The starting design is a 64-residue minibinder that lays two helices against the fungal RNA polymerase II subunit A C-terminal domain phosphatase SSU72. All structures and binding outcomes described here are computed predictions, not experimental measurements.

Starting design: MRRRRRFRESREERNRRRKEKYRRLRELFWMRAIMLERADELGIDKEEIKRAFKELFNEIMRED

Target: MVKFAVICASNMNRSMEAHYQLKKQGYNIESFGTGSAVRLPGPTATQPKIYHFGTAYNQIYDELKLQDKSLYTRNGLLMMLDRNRGVKSAPQRFHDEQRFFDVIFTCEERVFDAVCEELLNRAGVNSKPVHVINVDIEDNHREATLGAKTIIELAWQIEASKDLERDMDRIIEEVQNKVSHKLLYTVAFY

In silico complex, binder last:
């Protein structure tokens, strides 16, 4: 059984939609963010809501609802947080995670680069291979949903493989031909 | 004759550079794994290997 991770910047939207969908399908999956903090839209473009990783989705939900229920209902954040708190308790930072994964999905190039850098910092002797696959997903509700479908297609083909090192280039090519998302792929080592 | 040159890359040139960047990254990880595996046999300090490949990683990430 392949151990999956899915990672975006804040562990709020893109990674959580994919986490939710893969978990429903029965995959072994965790999710994380790579940012220094959790960033959410606020009342204006220049006033984001900033939280530490580890702040419970419940706490963020309650705080935003108290501050402006109408705004955060209209912009979809309360619905997003409600989905998130049903999946796990809090956003988690990839840099704080010590477990090994077989396959890591990232949701944009800067996250892909950050994950690769962190993996480089961790590597030791006789390192286990890890396959890192970027799926370029814009950070909005509609695109997160579409991106999760691409990640499910990848996960399905990956679980069917008997030898990922042999098969992954073919899997990436086949899925790339089926989807509009731009895919990037590398193999790193723990 | 071009009357005005664009001083940013064409889309095709940018895509080629990005593909080359990530091809180099994949090669970097592979080479690093091999060298770390054989470090004792080769008489090389593993921390020096890690430092050298970290510098190469930084170089790859800075070249856009």
């Amino acid at each position: 059984m392949v151990k999956f991770a899915v990672i975006c910047a804040s562990n709020m939207n893109r990674s959580m939609e994919a986490h939710y969908q893969l978990k429903k399908q029965g995959y072994n999956i965790e999710s994380f963010g790579t940012g220094s903090a959790v960033r959410l839209p606020g009342p204006t473009a220049t006033q984001p809501k900033i939280y530490h990783f580890g702040t419970a989705y419940n706490q963020i939900y309650d705080e935003l609802k108290l501050q402006d229920k109408s705004l955060y209902t209209r912009n979809g954040l309360l619905m997003m947080l409600d989905r998130n708190r049903g999946v796990k308790s809090a956003p988690q930072r990839f840099h704080d995670e010590q477990r090994f994964f077989d396959v890591i999905f990232t949701c944009e190039e800067r996250v892909f680069d950050a994950v690769c850098e962190e993996l480089l910092n961790r590597a030791g002797v006789n390192s286990k291979p890890v396959h890192v696959i970027n799926v370029d997903i814009e950070d909005n509700h509609r695109e997160a949903t579409l991106g999760a479908k691409t990640i499910i297609e990848l996960a399905w083909q990956i679980e069917a493989s008997k030898d990922l090192e042999r098969d992954m280039d073919r899997i990436i090519e086949e899925v790339q031909n089926k989807v509009s998302h731009k895919l990037l792929y590398t193999v790193a080592f723990y | 004759m071009r009357r005005r040159r664009r001083f940013r890359e064409s889309r095709e040139e940018r895509n080629r550079r990005r593909k080359e960047k990530y091809r180099r990254l994949r090669e970097l990880f592979w080479m690093r794994a091999i060298m770390l595996e054989r470090a004792d046999e080769l008489g090389i300090d593993k921390e020096e290997i890690k430092r050298a490949f970290k510098e190469l990683f930084n170089e790859i990430m800075r070249e856009d």

Residues numbered up to 64 below are the binder's, and those above 100 are the target's. On the binder's first helix, Arg18, Lys21 and Tyr22 face the acidic pair Glu109 and Asp113, while Phe29 rests between a target helix (Cys116, Leu120) and strand (Val187, Ala188). The second helix adds Lys54, Phe57 and Met61 along that target helix. Each variant is compared with the parent sequence, meaning the best design so far.

Q: What does Lys21→Ile/Lys50→Tyr/Phe57→Met do to the starting design?

A: The variant is predicted to bind much more weakly. In the parent, Lys21 forms a salt bridge with Asp113, Lys50 hydrogen-bonds to the Ala123 backbone, and Phe57 covers Cys116, Glu117 and Leu120. The variant cannot be placed reliably, so its contacts are unknown, but losing two positive charges and a well-packed ring may undermine both helices' grip.

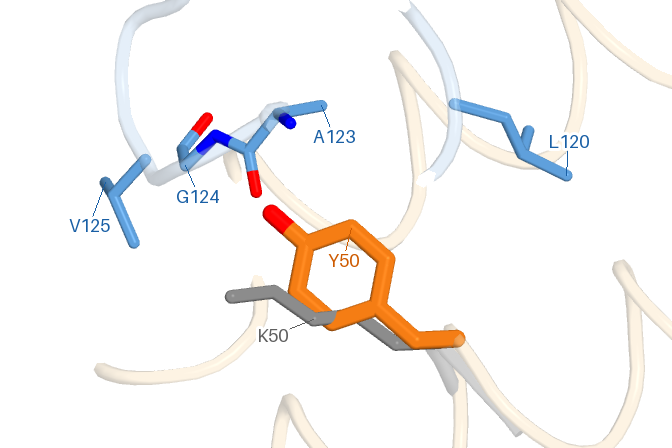
Lys50→Tyr is overlaid on the parent's pose near Ala123 and Val125, with the old side chain gray, the new one orange and target residues blue. These views use one predicted model apiece and draw its polar contacts as dashes; the description keeps to bonds found in a majority of the models.

Q: How does Trp30→Tyr/Glu37→Gln compare with the parent sequence?

A: It is predicted to bind more tightly and becomes the parent. Trp30 touched only Phe189, whereas Tyr30 lies against Val187 too, and Gln37 just reaches Ser127 where Glu37 had no lasting contact. Tyr22 and Arg26 also gain backbone hydrogen bonds with Thr186. The smaller ring may let the first helix settle against the strand, though neither mutation is tested alone.

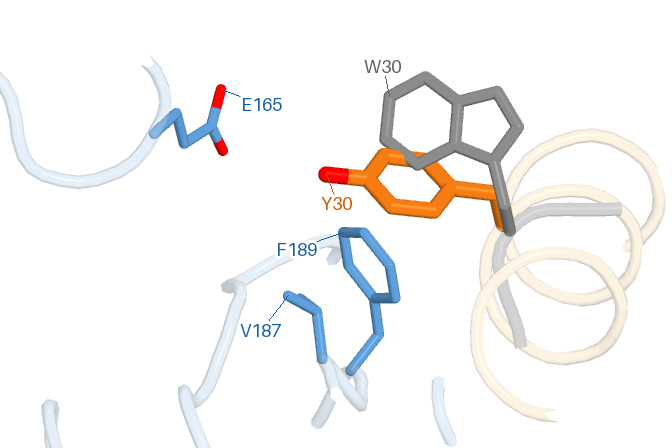
Trp30→Tyr is shown with target Glu165, Val187 and Phe189.

Q: What follows from Phe29→Tyr/Gln37→Asp?

A: Predicted binding is much weaker. Tyr29 keeps the strand contacts of Phe29 but leaves Cys116 and Leu120, and Asp37 no longer reaches Ser127. Hydrogen bonds from Tyr22 to Glu109 and from Arg32 to the Leu120 backbone also go. A hydroxyl probably fits poorly in this nonpolar site, where it would have to shed water.

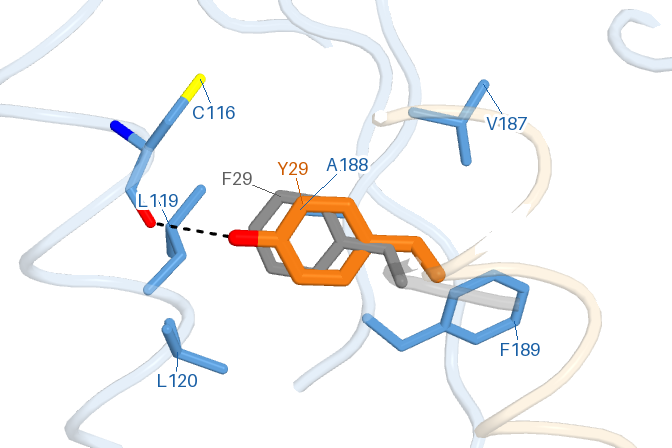
Phe29→Tyr is shown among target Cys116, Leu120, Val187 and Phe189.

Q: How does Arg18→Ser/Phe29→Leu/Arg32→Leu fare?

A: This variant is expected to bind far more weakly, and no dependable pose emerges. Serine cannot reproduce Arg18's salt bridge to Glu109, and a leucine side chain cannot donate Arg32's hydrogen bonds to the backbone of Leu120 and Arg122. Leu29 also offers less surface than phenylalanine. Any of these could contribute.

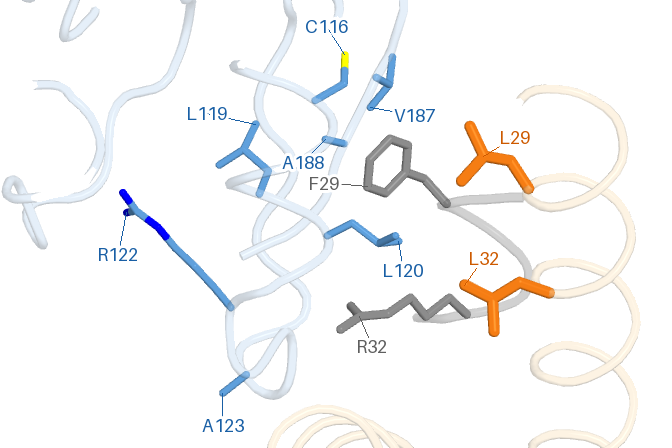
Phe29→Leu/Arg32→Leu is overlaid on the parent's pose near target Cys116, Leu120 and Arg122.

Q: What is the effect of Lys21→Arg/Leu28→Val?

A: The variant is predicted to bind about as tightly as the parent, which stays. Arg21 bridges Glu109 and Asp113 just as lysine did, suggesting that either positive side chain serves. Val28 gives up a marginal contact with Leu120, and Tyr30 gains a hydrogen bond to Glu165, with no evident net benefit.

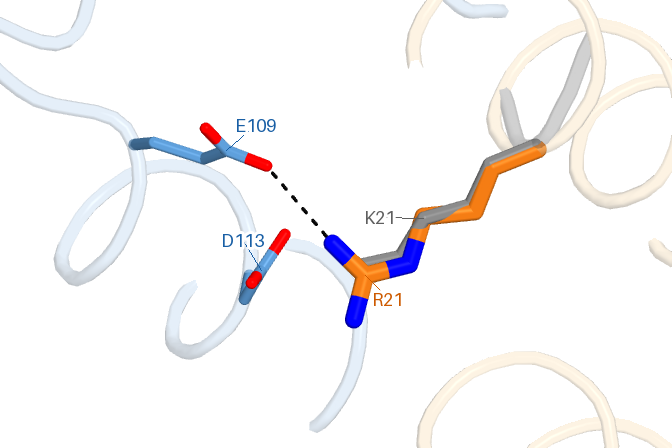
Lys21→Arg is shown with target Glu109 and Asp113.

Q: What happens with Arg18→Tyr/Phe53→Val?

A: Weaker binding is predicted. Tyr18 leans against Glu109 but cannot pair with its charge as arginine did, and Tyr22 loses its packing there. On the second helix, Val53 meets Leu120 more fully than Phe53 did, so the missing salt bridge seems the likelier cause.

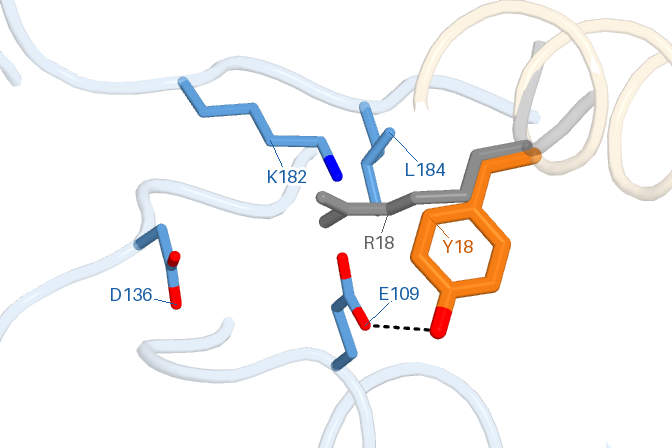
Arg18→Tyr appears beside target Glu109, Lys182 and Leu184.

Q: How does the design respond to Arg18→Asp/Leu25→Ala/Lys50→Ala?

A: It is predicted to bind more weakly. Asp18 finds a salt bridge with Lys182 but puts a negative charge beside Glu109, probably turning attraction into repulsion. Ala25 loses leucine's contact with Cys116, and Ala50 loses a light touch on the target's loop. The links from Arg32 to Arg122 and Lys54 to Glu117 also disappear, so the cost may be shared.

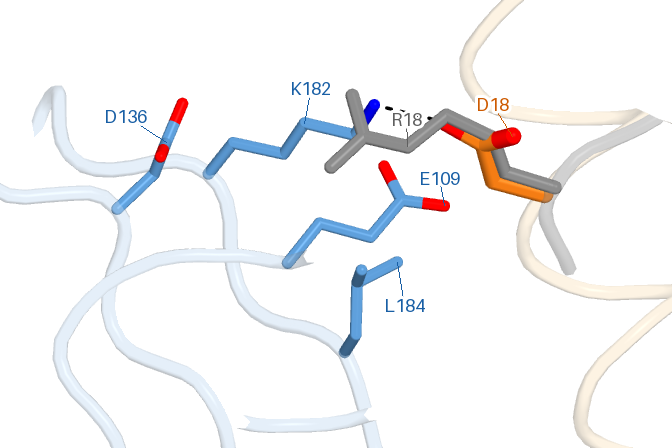
Arg18→Asp appears beside target Glu109, Asp136 and Lys182.

Q: What comes of Arg26→Leu/Arg32→Thr?

A: The prediction is much weaker binding, with no trustworthy placement. Arg26 had paired with Asp169 while lying along Thr186 and Val187, and Arg32 had bonded to the backbone where the target helix ends. Leucine has no charge and threonine little reach, which plausibly loosens both sides of the hydrophobic patch.

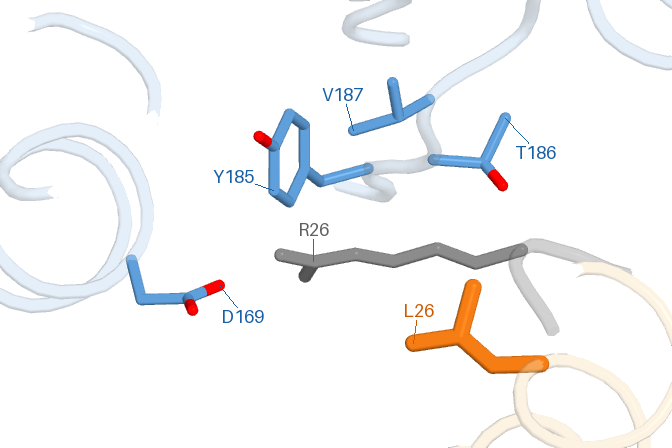
Arg26→Leu is overlaid on the parent's pose near target Asp169, Thr186 and Val187.

Q: Where does Leu25→Ile/Arg26→Gln leave the design?

A: It is expected to bind more weakly. Ile25, branched closer to the backbone than leucine, leaves Cys116 and only grazes Thr186. Gln26 stays against Val187 but lacks the Asp169 salt bridge and the backbone hydrogen bond with Thr186. Poorer packing, lost positive charge or both may be responsible.

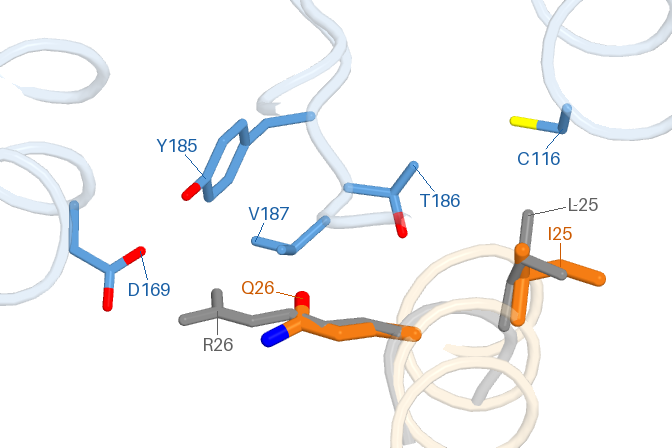
Leu25→Ile/Arg26→Gln is shown with target Cys116, Asp169 and Thr186.

Q: What does Arg26→Phe/Lys46→Arg do?

A: This pair weakens predicted binding. Phe26 retains the Thr186 and Val187 contacts and adds Phe189, but cannot pair with Asp169. Arg46 skims Val125 just as lysine did. Extra nonpolar contact apparently does not make up for a positive charge at position 26.

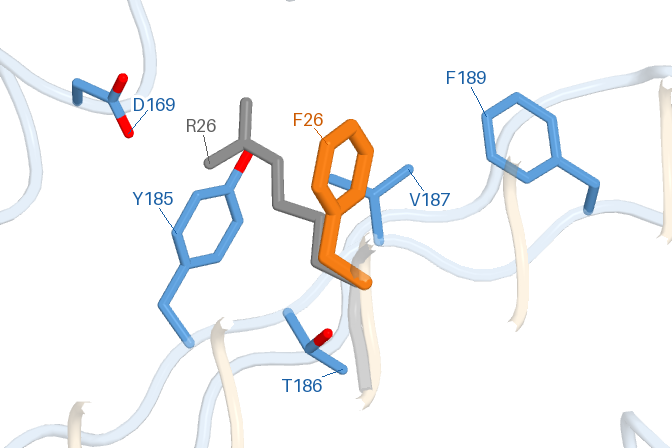
Arg26→Phe is shown with target Asp169, Val187 and Phe189.

Q: How does Ala33→Asn/Phe53→Ile fare?

A: The variant is predicted to bind more tightly, and both mutations carry forward. Asn33 keeps alanine's contact with Phe189 and adds a hydrogen bond to Ser127, a suitable partner for a small amide. Ile53 sits against Leu120, which Phe53 hardly reached, and Lys50 gains a hydrogen bond to the Arg122 backbone. Either mutation could supply the gain.

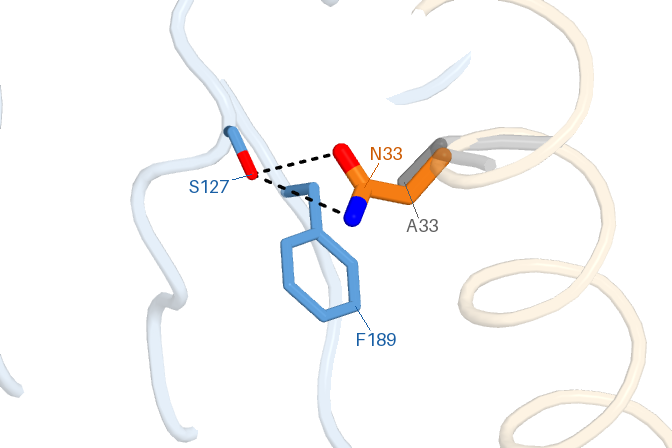
Ala33→Asn appears with target Ser127 and Phe189.

Q: What results from Phe29→Pro/Asn33→Asp/Phe57→Tyr?

A: Binding is predicted to be far weaker, and the binder adopts a different pose. Pro29 abandons Cys116 and Leu120 and lies by Glu165, Val187 and Phe189. Asp33 loses both of asparagine's partners, while Tyr57 shifts from Cys116 and Glu117 toward Ala188 and Phe189. Proline tends to disrupt helices, making it a likely contributor.

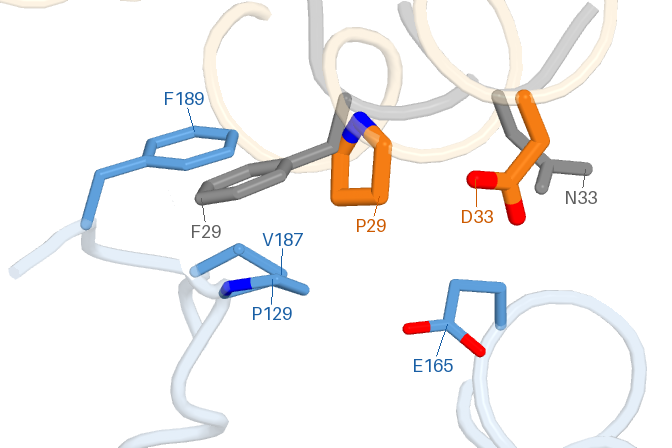
Phe29→Pro/Asn33→Asp is shown near target Glu165, Val187 and Phe189, with the parent overlaid on the variant's pose.

Q: How does Asn33→Gly/Met61→Leu compare with the parent sequence?

A: It is predicted to bind much more weakly. Gly33 holds neither Ser127 nor Phe189, and Lys50 loses its bond to Arg122, although Arg18 gains contacts with Asp136 and Leu184. Leu61 touches Asp113 as methionine did, so suspicion falls on glycine, which both removes a side chain and makes a helix less stable.

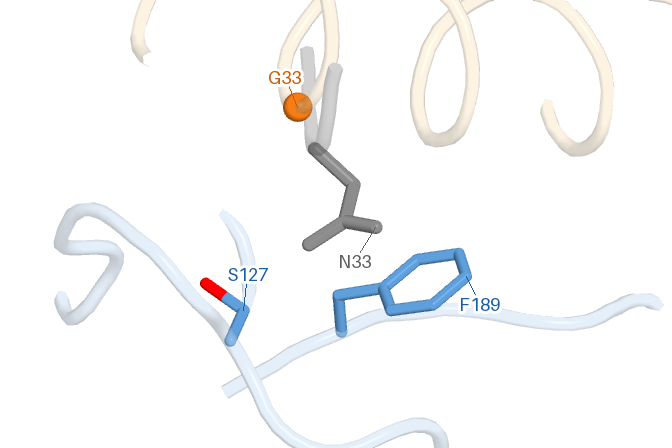
Asn33→Gly appears with target Ser127 and Phe189.

Q: What is the effect of Asn15→His/Arg26→Lys/Lys50→Arg?

A: Tighter binding is predicted, and this variant becomes the parent. His15 rests on Lys182, which asparagine only brushed. Arg50 moves its hydrogen bond from the Arg122 backbone to that of Ala123 and packs there too. Lys26 keeps the Thr186 and Val187 contacts without the Asp169 salt bridge, so that bridge appears dispensable, though the charge may still help. Ile53 loses its packing against Leu120. No single mutation can be credited.

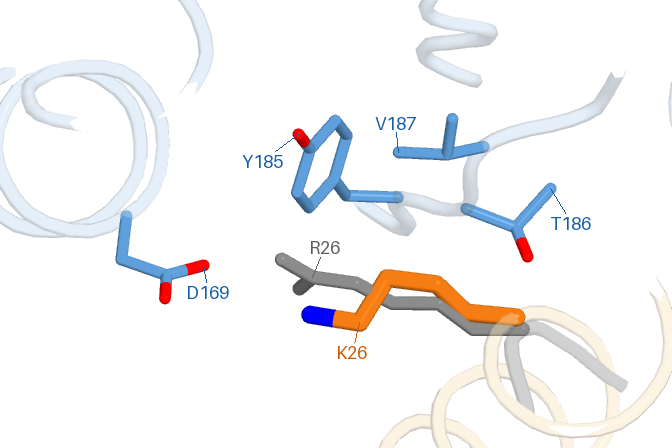
Arg26→Lys is shown with target Asp169, Thr186 and Val187.

Q: What happens with Lys46→Arg/Lys54→Arg?

A: Predicted binding is essentially unchanged, and the parent is retained. Arg54 reproduces lysine's salt bridge to Glu117, hydrogen bond to Asn121 and packing against Leu120, so either long, positive side chain seems suitable. Position 46 loses only a faint contact with Val125.

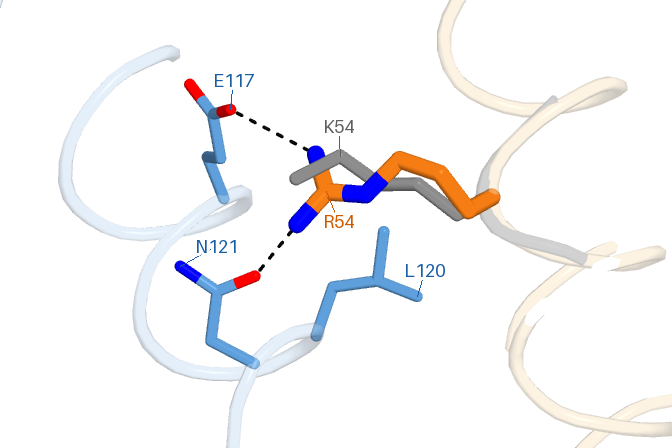
Lys54→Arg appears beside target Glu117, Leu120 and Asn121.

Q: What follows from Lys26→Leu/Arg32→Leu/Met61→Ala?

A: The variant is expected to bind far more weakly, and its position on the target is uncertain. The mutations remove the charge beside Val187, the side chain that bonds to the Leu120 and Arg122 backbone, and most of the one touching Asp113. Every replacement of Arg32 so far has gone this way, which suggests that it matters, although other mutations always accompany it.

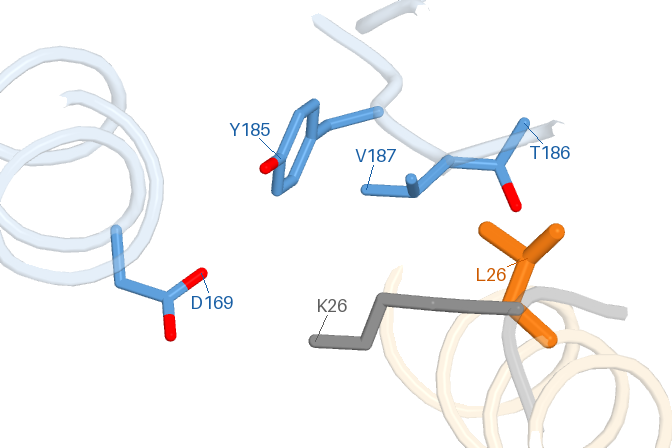
Lys26→Leu is overlaid on the parent's pose near target Asp169, Thr186 and Val187.

Q: How does the design respond to Leu36→Glu/Lys54→Tyr?

A: It is predicted to bind more weakly, so the parent stands. Glu36 scarcely reaches Gly124, where leucine had packed. Tyr54 stays on Leu120 but trades the Glu117 salt bridge for a hydrogen bond and loses Asn121. The links from Lys21 to Glu109 and Arg50 to the Ala123 backbone also break. Reduced charge pairing and looser contact with the loop may both count.

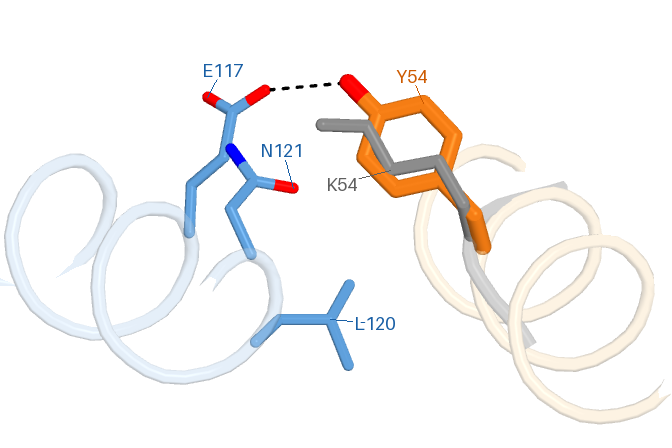
Lys54→Tyr appears beside target Glu117, Leu120 and Asn121.

The best design overall carries Asn15→His/Arg26→Lys/Trp30→Tyr/Ala33→Asn/Glu37→Gln/Lys50→Arg/Phe53→Ile. It is predicted to bind much more tightly than the starting design, and its interface is modelled with confidence.

Final design: MRRRRRFRESREERHRRRKEKYRRLKELFYMRNIMLQRADELGIDKEEIRRAIKELFNEIMRED

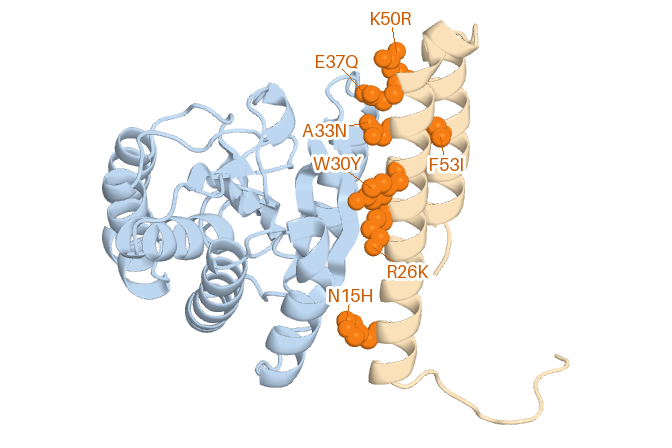
The whole final complex shows the target in pale blue and the binder in pale orange, with side chains that differ from the start as orange spheres.

For this target, the predictions favor a nonpolar center, with Leu25, Phe29 and Phe57 together covering Cys116 and Leu120, and Phe29 and Tyr30 lying on Val187 and Phe189. Around it they favor positive side chains facing acidic ones: Arg18 and lysine or arginine at 21 toward Glu109 and Asp113, lysine or arginine at 54 toward Glu117, and a long, positive side chain at 26. Hydrogen bonds secure the edges, from Tyr22 to the acidic pair, Asn33 to Ser127, and Arg32 and Arg50 to the backbone between Leu120 and Ala123.

Because the mutations come in groups, lessons about single positions remain inferences. With that caution, the predictions argue against a neutral or acidic residue at 18, shortening or β-branching at 25, an uncharged residue at 26 or 54, replacing Phe29 or Arg32, and putting proline or glycine into the first helix's binding face.